# Changing an antibody Fv against a Nocardia helix-turn-helix regulator

We start with an antibody Fv that sits with all six of its binding loops against a helix-turn-helix transcriptional regulator from Nocardia. The structures and effects on binding are all computed rather than measured, and may be mistaken.

Our starting design: VH: EVQLVQSGAEVKKPGSSVKVSCKASGGIRRFDSDSWVRQAPGQGLEWMGVIIWVYGSTDYAQKFQGRVTITADESTSTAYMELSSLRSEDTAVYYCARYPYSPSGNDSYYWGQGTLVTVSS VL: NFMLTQPHSVSESPGKTVTISCTRSSGSILMVFVQWYQQRPGSAPTTVIYRNTNRPSGVPDRFSGSIDSSSNSASLTISGLKTEDEADYYCQSYDLIANQIVFGGGTKLTVL

Its target: MAYRARLRSRTALRDVMSDRRIPVRVLARRAGCGKSIVGLLRSGARMTCTPAIAAKLAAGLDIPAETLFRIEE

In silico complex, binder last:
């Protein structure tokens, strides 16, 4: 059984990135993630990622991962 | 500066419910969350649950699942915790704690003054 | 689910330094932030450290937080101890898998 991290809302990552004024390419660089996955999560076209990616994105935004994501099985 | 002001102490009978309020003087920001934490006499801090305001998303401690309901009213900047089916072991001071979402470097929990709930027959 | 283990009590003399440990039982302490709260007798808790190492406005710089990945623990260090530091101290973290906040059991600091 694999765990997944789900955005708490379709717009959660977009709203935090907008509030922090962090563009996709900057967050991807900080998090060590591809721009594609960041863009998909930002738009809400994708709602889930691995817990490892969720932690990296939250660290790149300097916020707790639980603010953006809820872990599910 | 955020100040969290909680409703007053309550004395309740077993089997009843209590609803404690927590009002923020500085208002609510988009990703603020409220946690509810209780402390029985002489005991440590026990987390009960959380609500993230903008989403209305809640998570409850397993021990309280089914008995606790946390809600929020953005128009009054007030969160509520309702605990049902009260028993004597629910006697405790109930705290709200708010994590203000902020782009500044002062992201910390703020605590209310506590609300004593006494459950006695 | 994991536990945060703190010593039940610590004591030290005024002017000295004390370190309170907070050891995570499973999963990496590095995955999520650790907060520290001070609770003086009869009072609500107040935050002294958030996000592992940061002090809220008004908290003296003699309070510091640190993370030690090798022991899977967080520490609160209080230097220049004052009698007013006598309180209960709690660490707090988050269980990402269970979606729950976890508190340590608390440490009573006595300043002798």

HC and LC mark the antibody's heavy and light chains, numbered sequentially along each chain. The heavy chain covers one helical stretch of the target: HC F31 rests on target D15 and V16, and HC Y101 on target V16, D19 and R20. HC R30 forms a salt bridge with target D15, as HC D59 does with target R8 and R70. The light chain lies over target D62 to E66 and reaches a short strand at target I71.

Each round modifies the parent sequence, meaning the best design so far.

1. We begin with Y to N at HC position 101, D to E at HC 107, L to N at LC 96 and N to D at LC 99. Predicted affinity falls. The variant has no reliable pose, so we can only reason from the parent. Asparagine lacks the ring that HC Y101 lays on the helix, and both LC changes alter residues touching target I71. Any of these could matter.

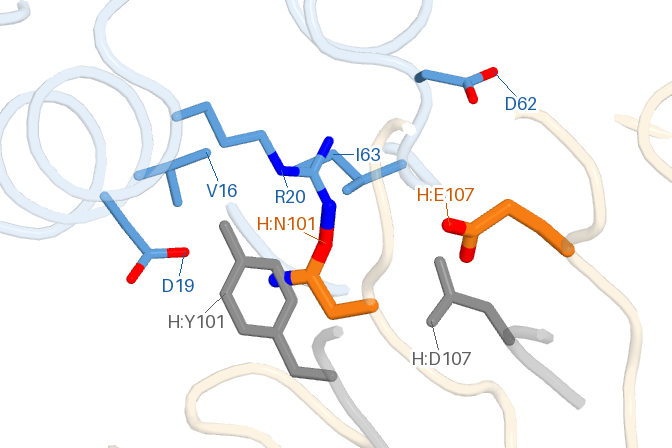
Y to N at HC 101 and D to E at HC 107 near target V16, D19 and R20, with old side chains gray, new ones orange and target residues blue. Here and below, any dashes link polar atoms that lie close in one sampled model; the text counts only contacts that most of the models share.

2. With F to W at HC position 31, the modelled interaction gets weaker. Phenylalanine fits against target D15 and V16. Tryptophan's double ring may be too bulky there, though the variant's placement is too uncertain to confirm a clash.

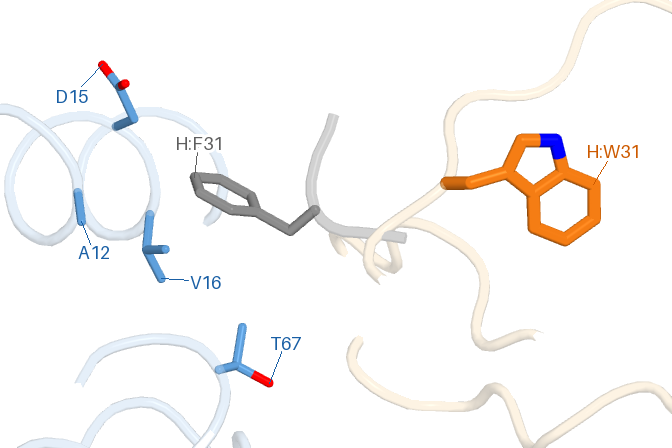
F to W at HC 31, overlaid on the parent's pose, near target A12, D15, V16 and T67.

3. Next comes S to G at HC position 108, and predicted affinity stays about level. Neither residue holds a steady contact with the target. Elsewhere, LC R51 loses its hydrogen bond to the backbone of target D62, apparently at little cost. We keep the parent sequence.

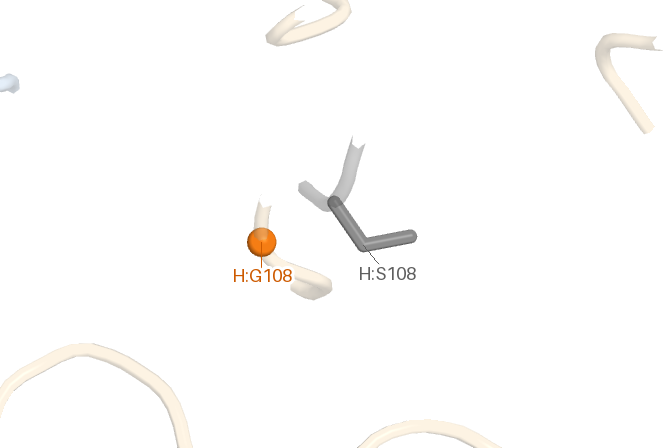
S to G at HC 108, with no target residue close enough to draw.

4. Changing L to D at LC position 96 weakens the modelled interaction. Leucine meets target I71 in a hydrophobic contact. No dependable pose emerges with aspartate, plausibly because a charged group gives up water for little return against a hydrocarbon side chain.

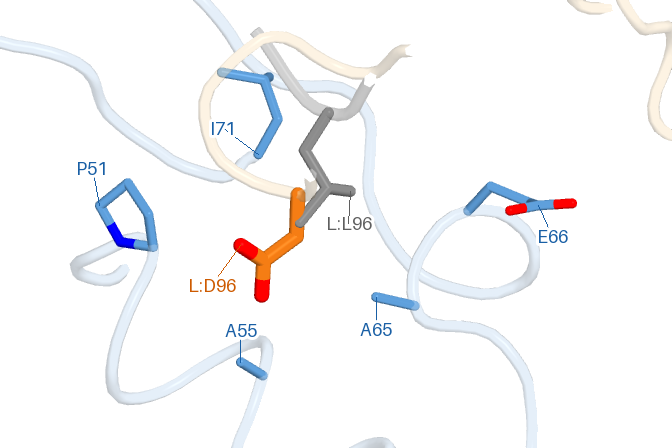
L to D at LC 96, near target P51, A55 and I71.

5. Now take N to D at LC position 99 alone. Predicted affinity falls. Asparagine hydrogen-bonds to the backbone of target I71, while the variant cannot be placed with confidence. Aspartate has nearly the same shape, but its charged side chain cannot donate a hydrogen bond, which may be the difference.

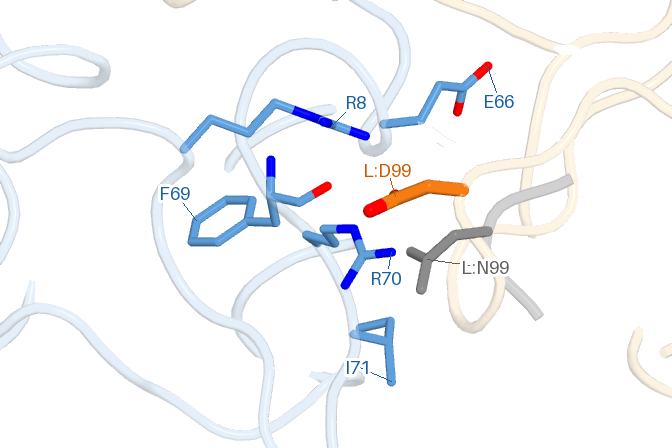
N to D at LC 99, overlaid on the parent's pose, near target R8, R70 and I71.

6. This round combines F to H at HC position 31, Y to I at HC 99, Y to K at HC 101 and Y to R at LC 94. The modelled interaction gets weaker. In the parent, these rings cover the target's helix around V16, along with its P64 and E66. Losing so much aromatic surface is a likely cause, but the new pose is uncertain and no single change can be blamed.

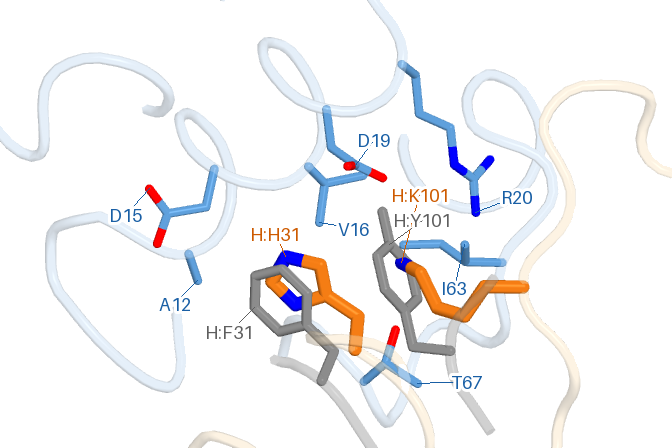
Y to K at HC 101 and F to H at HC 31, near target D15, V16, D19 and R20.

7. Here we have S to G at HC position 57, Y to K at HC 101, D to E at HC 107 and Y to L at LC 94, and predicted affinity falls. Glycine lacks the hydroxyl of HC S57, a hydrogen-bond partner of target R8. Lysine might pair with target D19, but might also repel target R20. Without a trustworthy pose, these remain possibilities.

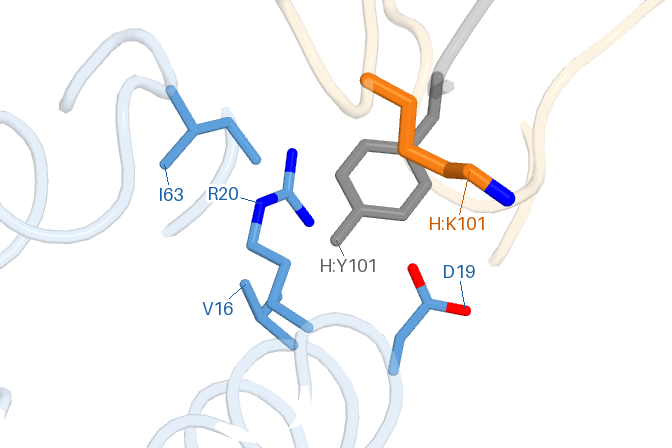
Y to K at HC 101, beside target V16, D19, R20 and I63.

8. Consider F to W at HC position 31, together with F to H at LC 33, Y to A at LC 94 and I to T at LC 97. The result is a weaker modelled interaction, with no settled pose. The tryptophan is already unfavorable alone. The LC changes also shrink side chains that lean on target I63, P64, E66 and Y3, though we cannot separate their effects.

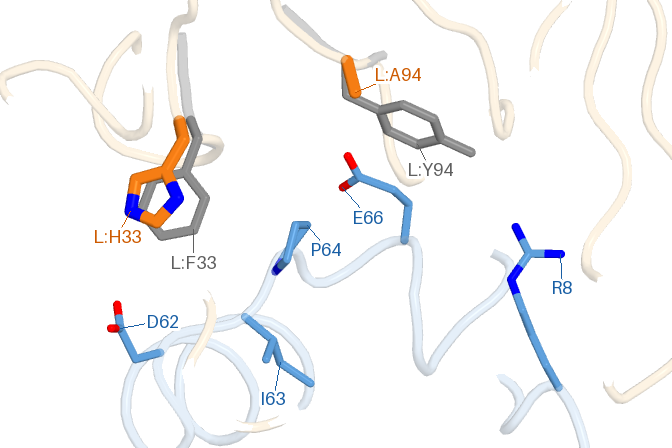
F to H at LC 33 and Y to A at LC 94, overlaid on the parent's pose, near target I63, P64 and E66.

9. F to Y at LC position 33 leaves predicted affinity essentially unchanged. Tyrosine keeps the contact with target P64 but drops the one with I63, and HC Y101 stops packing against target D19. The extra hydroxyl seems tolerated without being useful, so the parent sequence stays.

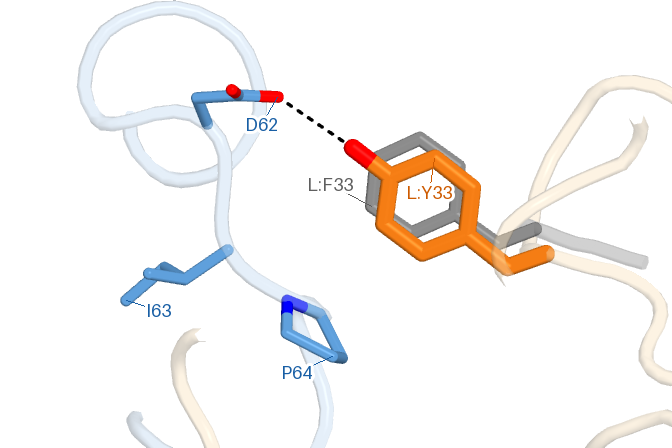
F to Y at LC 33, beside target D62, I63 and P64.

10. We turn to F to V at HC position 31, S to N at HC 57, Y to D at HC 101 and N to M at LC 99. Predicted affinity falls. Both rings on target V16 are gone, and an acid replaces the partner of target D19, itself an acid. Lost packing and repulsion are reasonable guesses, but we have no firm pose to check.

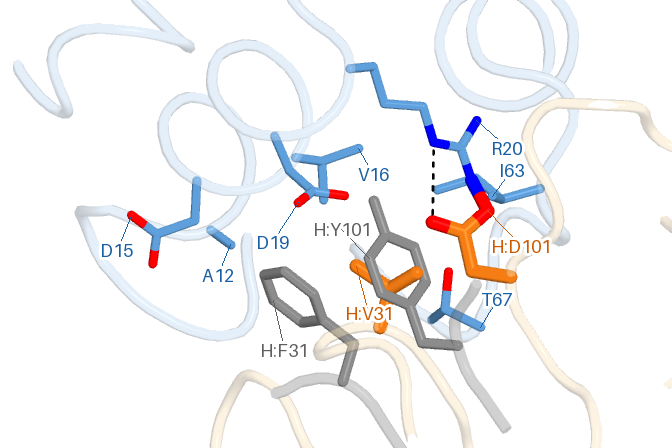
Y to D at HC 101 and F to V at HC 31, near target D15, V16, D19 and R20.

11. With S to F at HC position 33, the modelled interaction gets stronger. Serine makes no lasting contact, whereas phenylalanine reaches target T67. The added packing appears to outweigh the loss of the hydrogen bond between HC Y101 and target D19. This variant becomes the parent sequence.

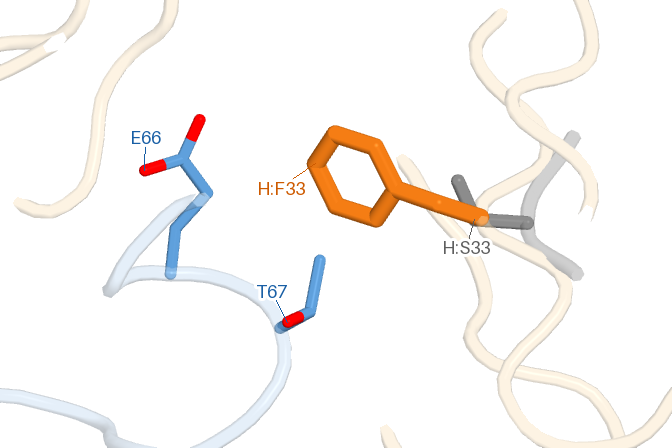
S to F at HC 33, beside target E66 and T67.

12. Next is L to M at LC position 96, and predicted affinity falls. Methionine retains the contact with target I71 and adds target A65. Across the interface, however, target R20 loses a backbone hydrogen bond with HC S102 and a salt bridge with HC D107. The longer side chain may shift how the whole antibody sits.

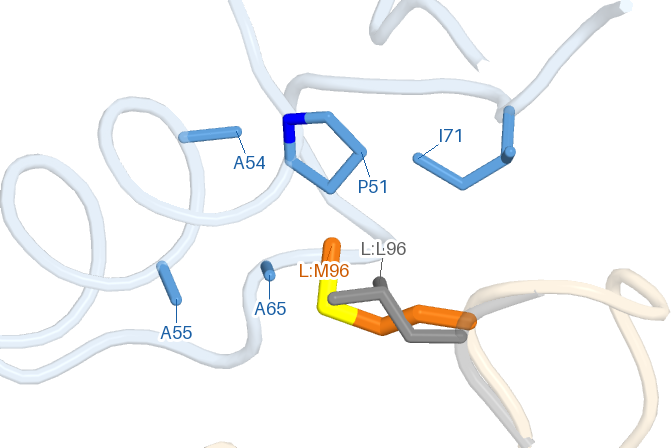
L to M at LC 96, near target P51, A55, A65 and I71.

13. Changing N to Y at LC position 52 makes the modelled interaction weaker. Neither side chain steadily touches the target. Elsewhere, HC F31 gains packing with target T67 and HC Y101 regains its hydrogen bond to target D19, so the contacts do not explain this result.

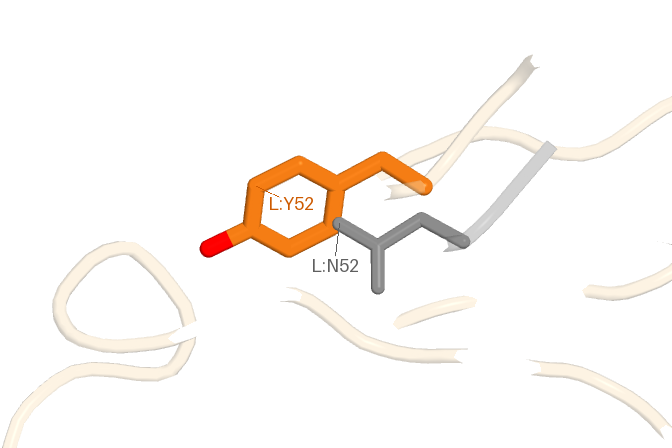
N to Y at LC 52, with no target residue within drawing range.

14. We revisit N to D at LC position 99 on the current parent sequence. Predicted affinity falls sharply. Here asparagine lies against target R70 and I71 and bonds to the I71 backbone. Aspartate trades all of that for salt bridges with target R8 and R70, while LC R51 comes near the like charge of target R20. The new charge pairs appear to be poor compensation for the hold on the strand.

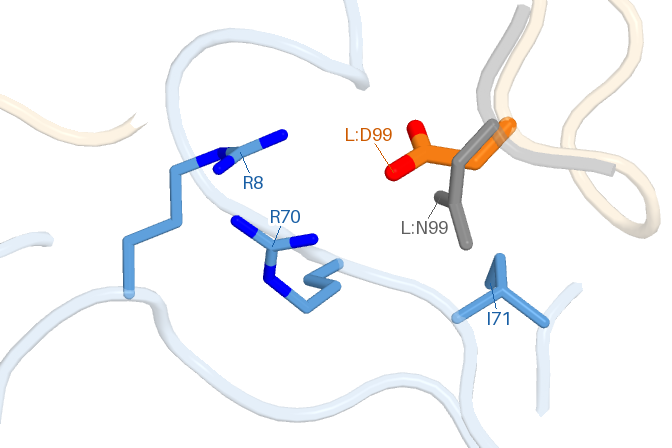
N to D at LC 99, beside target R8, R70 and I71.

15. This round brings F to T at HC position 33, D to T at HC 34, V to S at LC 32 and N to Q at LC 99. Predicted affinity rises. Glutamine, another amide, preserves the packing on target R70 and I71 and the backbone bond. HC T33 only grazes target T67, and HC 34 and LC 32 have no steady contact before or after. Elsewhere, HC Y99 reaches target T67, LC L96 reaches target A65 and HC Y101 bonds to target D19 again, while LC R51 loses its salt bridge with target D62. We cannot credit any one change, and all four enter the parent sequence.

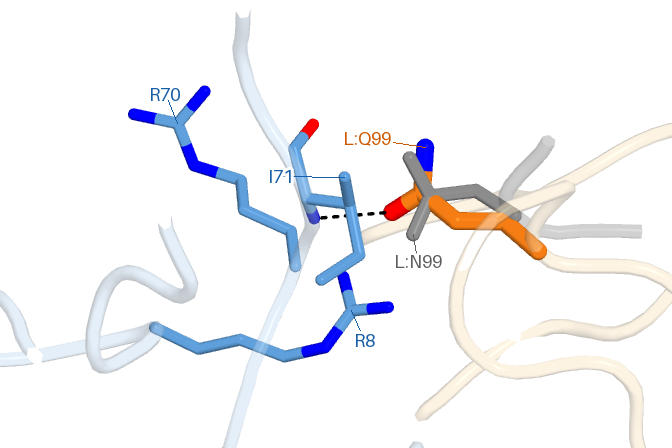
N to Q at LC 99, beside target R8, R70 and I71.

16. Now take T to F at HC position 33. The modelled interaction gets much stronger. Where threonine brushes target T67, the ring spreads across target P64, E66 and T67. Nearby, HC F31 gains packing on target I63 and a backbone hydrogen bond with target T67, and HC R30 bonds to target S9. HC R30, HC Y99 and LC L96 each give up some packing, but the ring seems to seat the first HC loop more snugly. We keep it, and infer that the previous round's gain came from among its other changes.

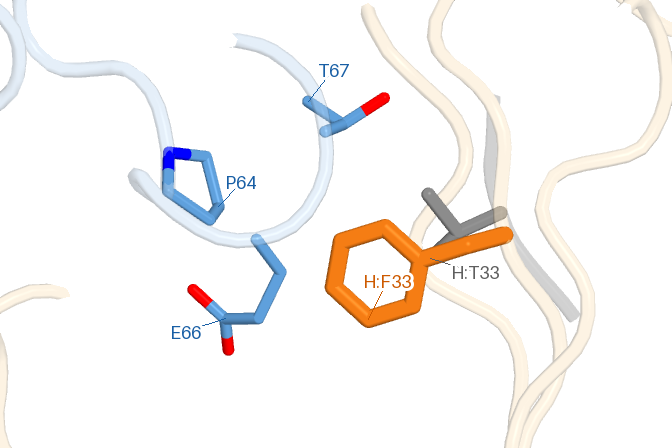
T to F at HC 33, beside target P64, E66 and T67.

Round 16 gives our best design, with a confidently modelled interface and predicted affinity far above the start. It carries S to F at HC 33, D to T at HC 34, V to S at LC 32 and N to Q at LC 99.

Its sequence: VH: EVQLVQSGAEVKKPGSSVKVSCKASGGIRRFDFTSWVRQAPGQGLEWMGVIIWVYGSTDYAQKFQGRVTITADESTSTAYMELSSLRSEDTAVYYCARYPYSPSGNDSYYWGQGTLVTVSS VL: NFMLTQPHSVSESPGKTVTISCTRSSGSILMSFVQWYQQRPGSAPTTVIYRNTNRPSGVPDRFSGSIDSSSNSASLTISGLKTEDEADYYCQSYDLIAQQIVFGGGTKLTVL

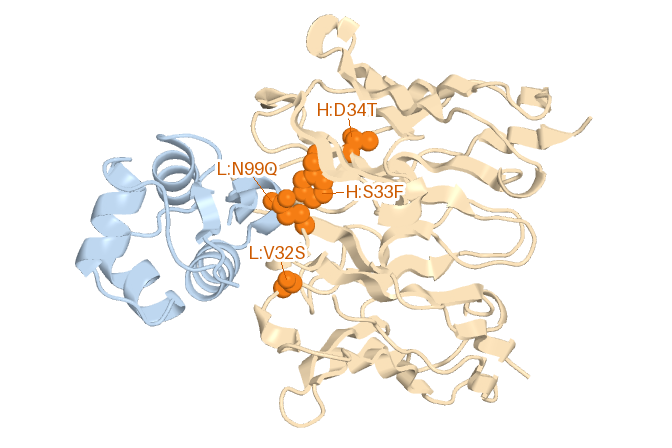
The whole final complex, with the target pale blue, the antibody pale orange and side chains that differ from the start as orange spheres.

So what does this target want? The predictions favor aromatic rings over its I63 to T67 stretch, most clearly phenylalanine at HC 33, with phenylalanine or tyrosine at LC 33. Along the helix around target V16, they favor phenylalanine at HC 31 and probably tyrosine at HC 101, though that tyrosine is only ever replaced alongside other changes. At target I71, they favor leucine at LC 96 and a neutral amide at LC 99 that can bond to the backbone. HC R30 and HC D59 keep salt bridges with target D15 and R8, but their worth is untested.

The predictions argue against tryptophan at HC 31, aspartate or methionine at LC 96, tyrosine at LC 52 and stripping several interface rings at once. They also disfavor aspartate at LC 99, even with two target arginines within its reach.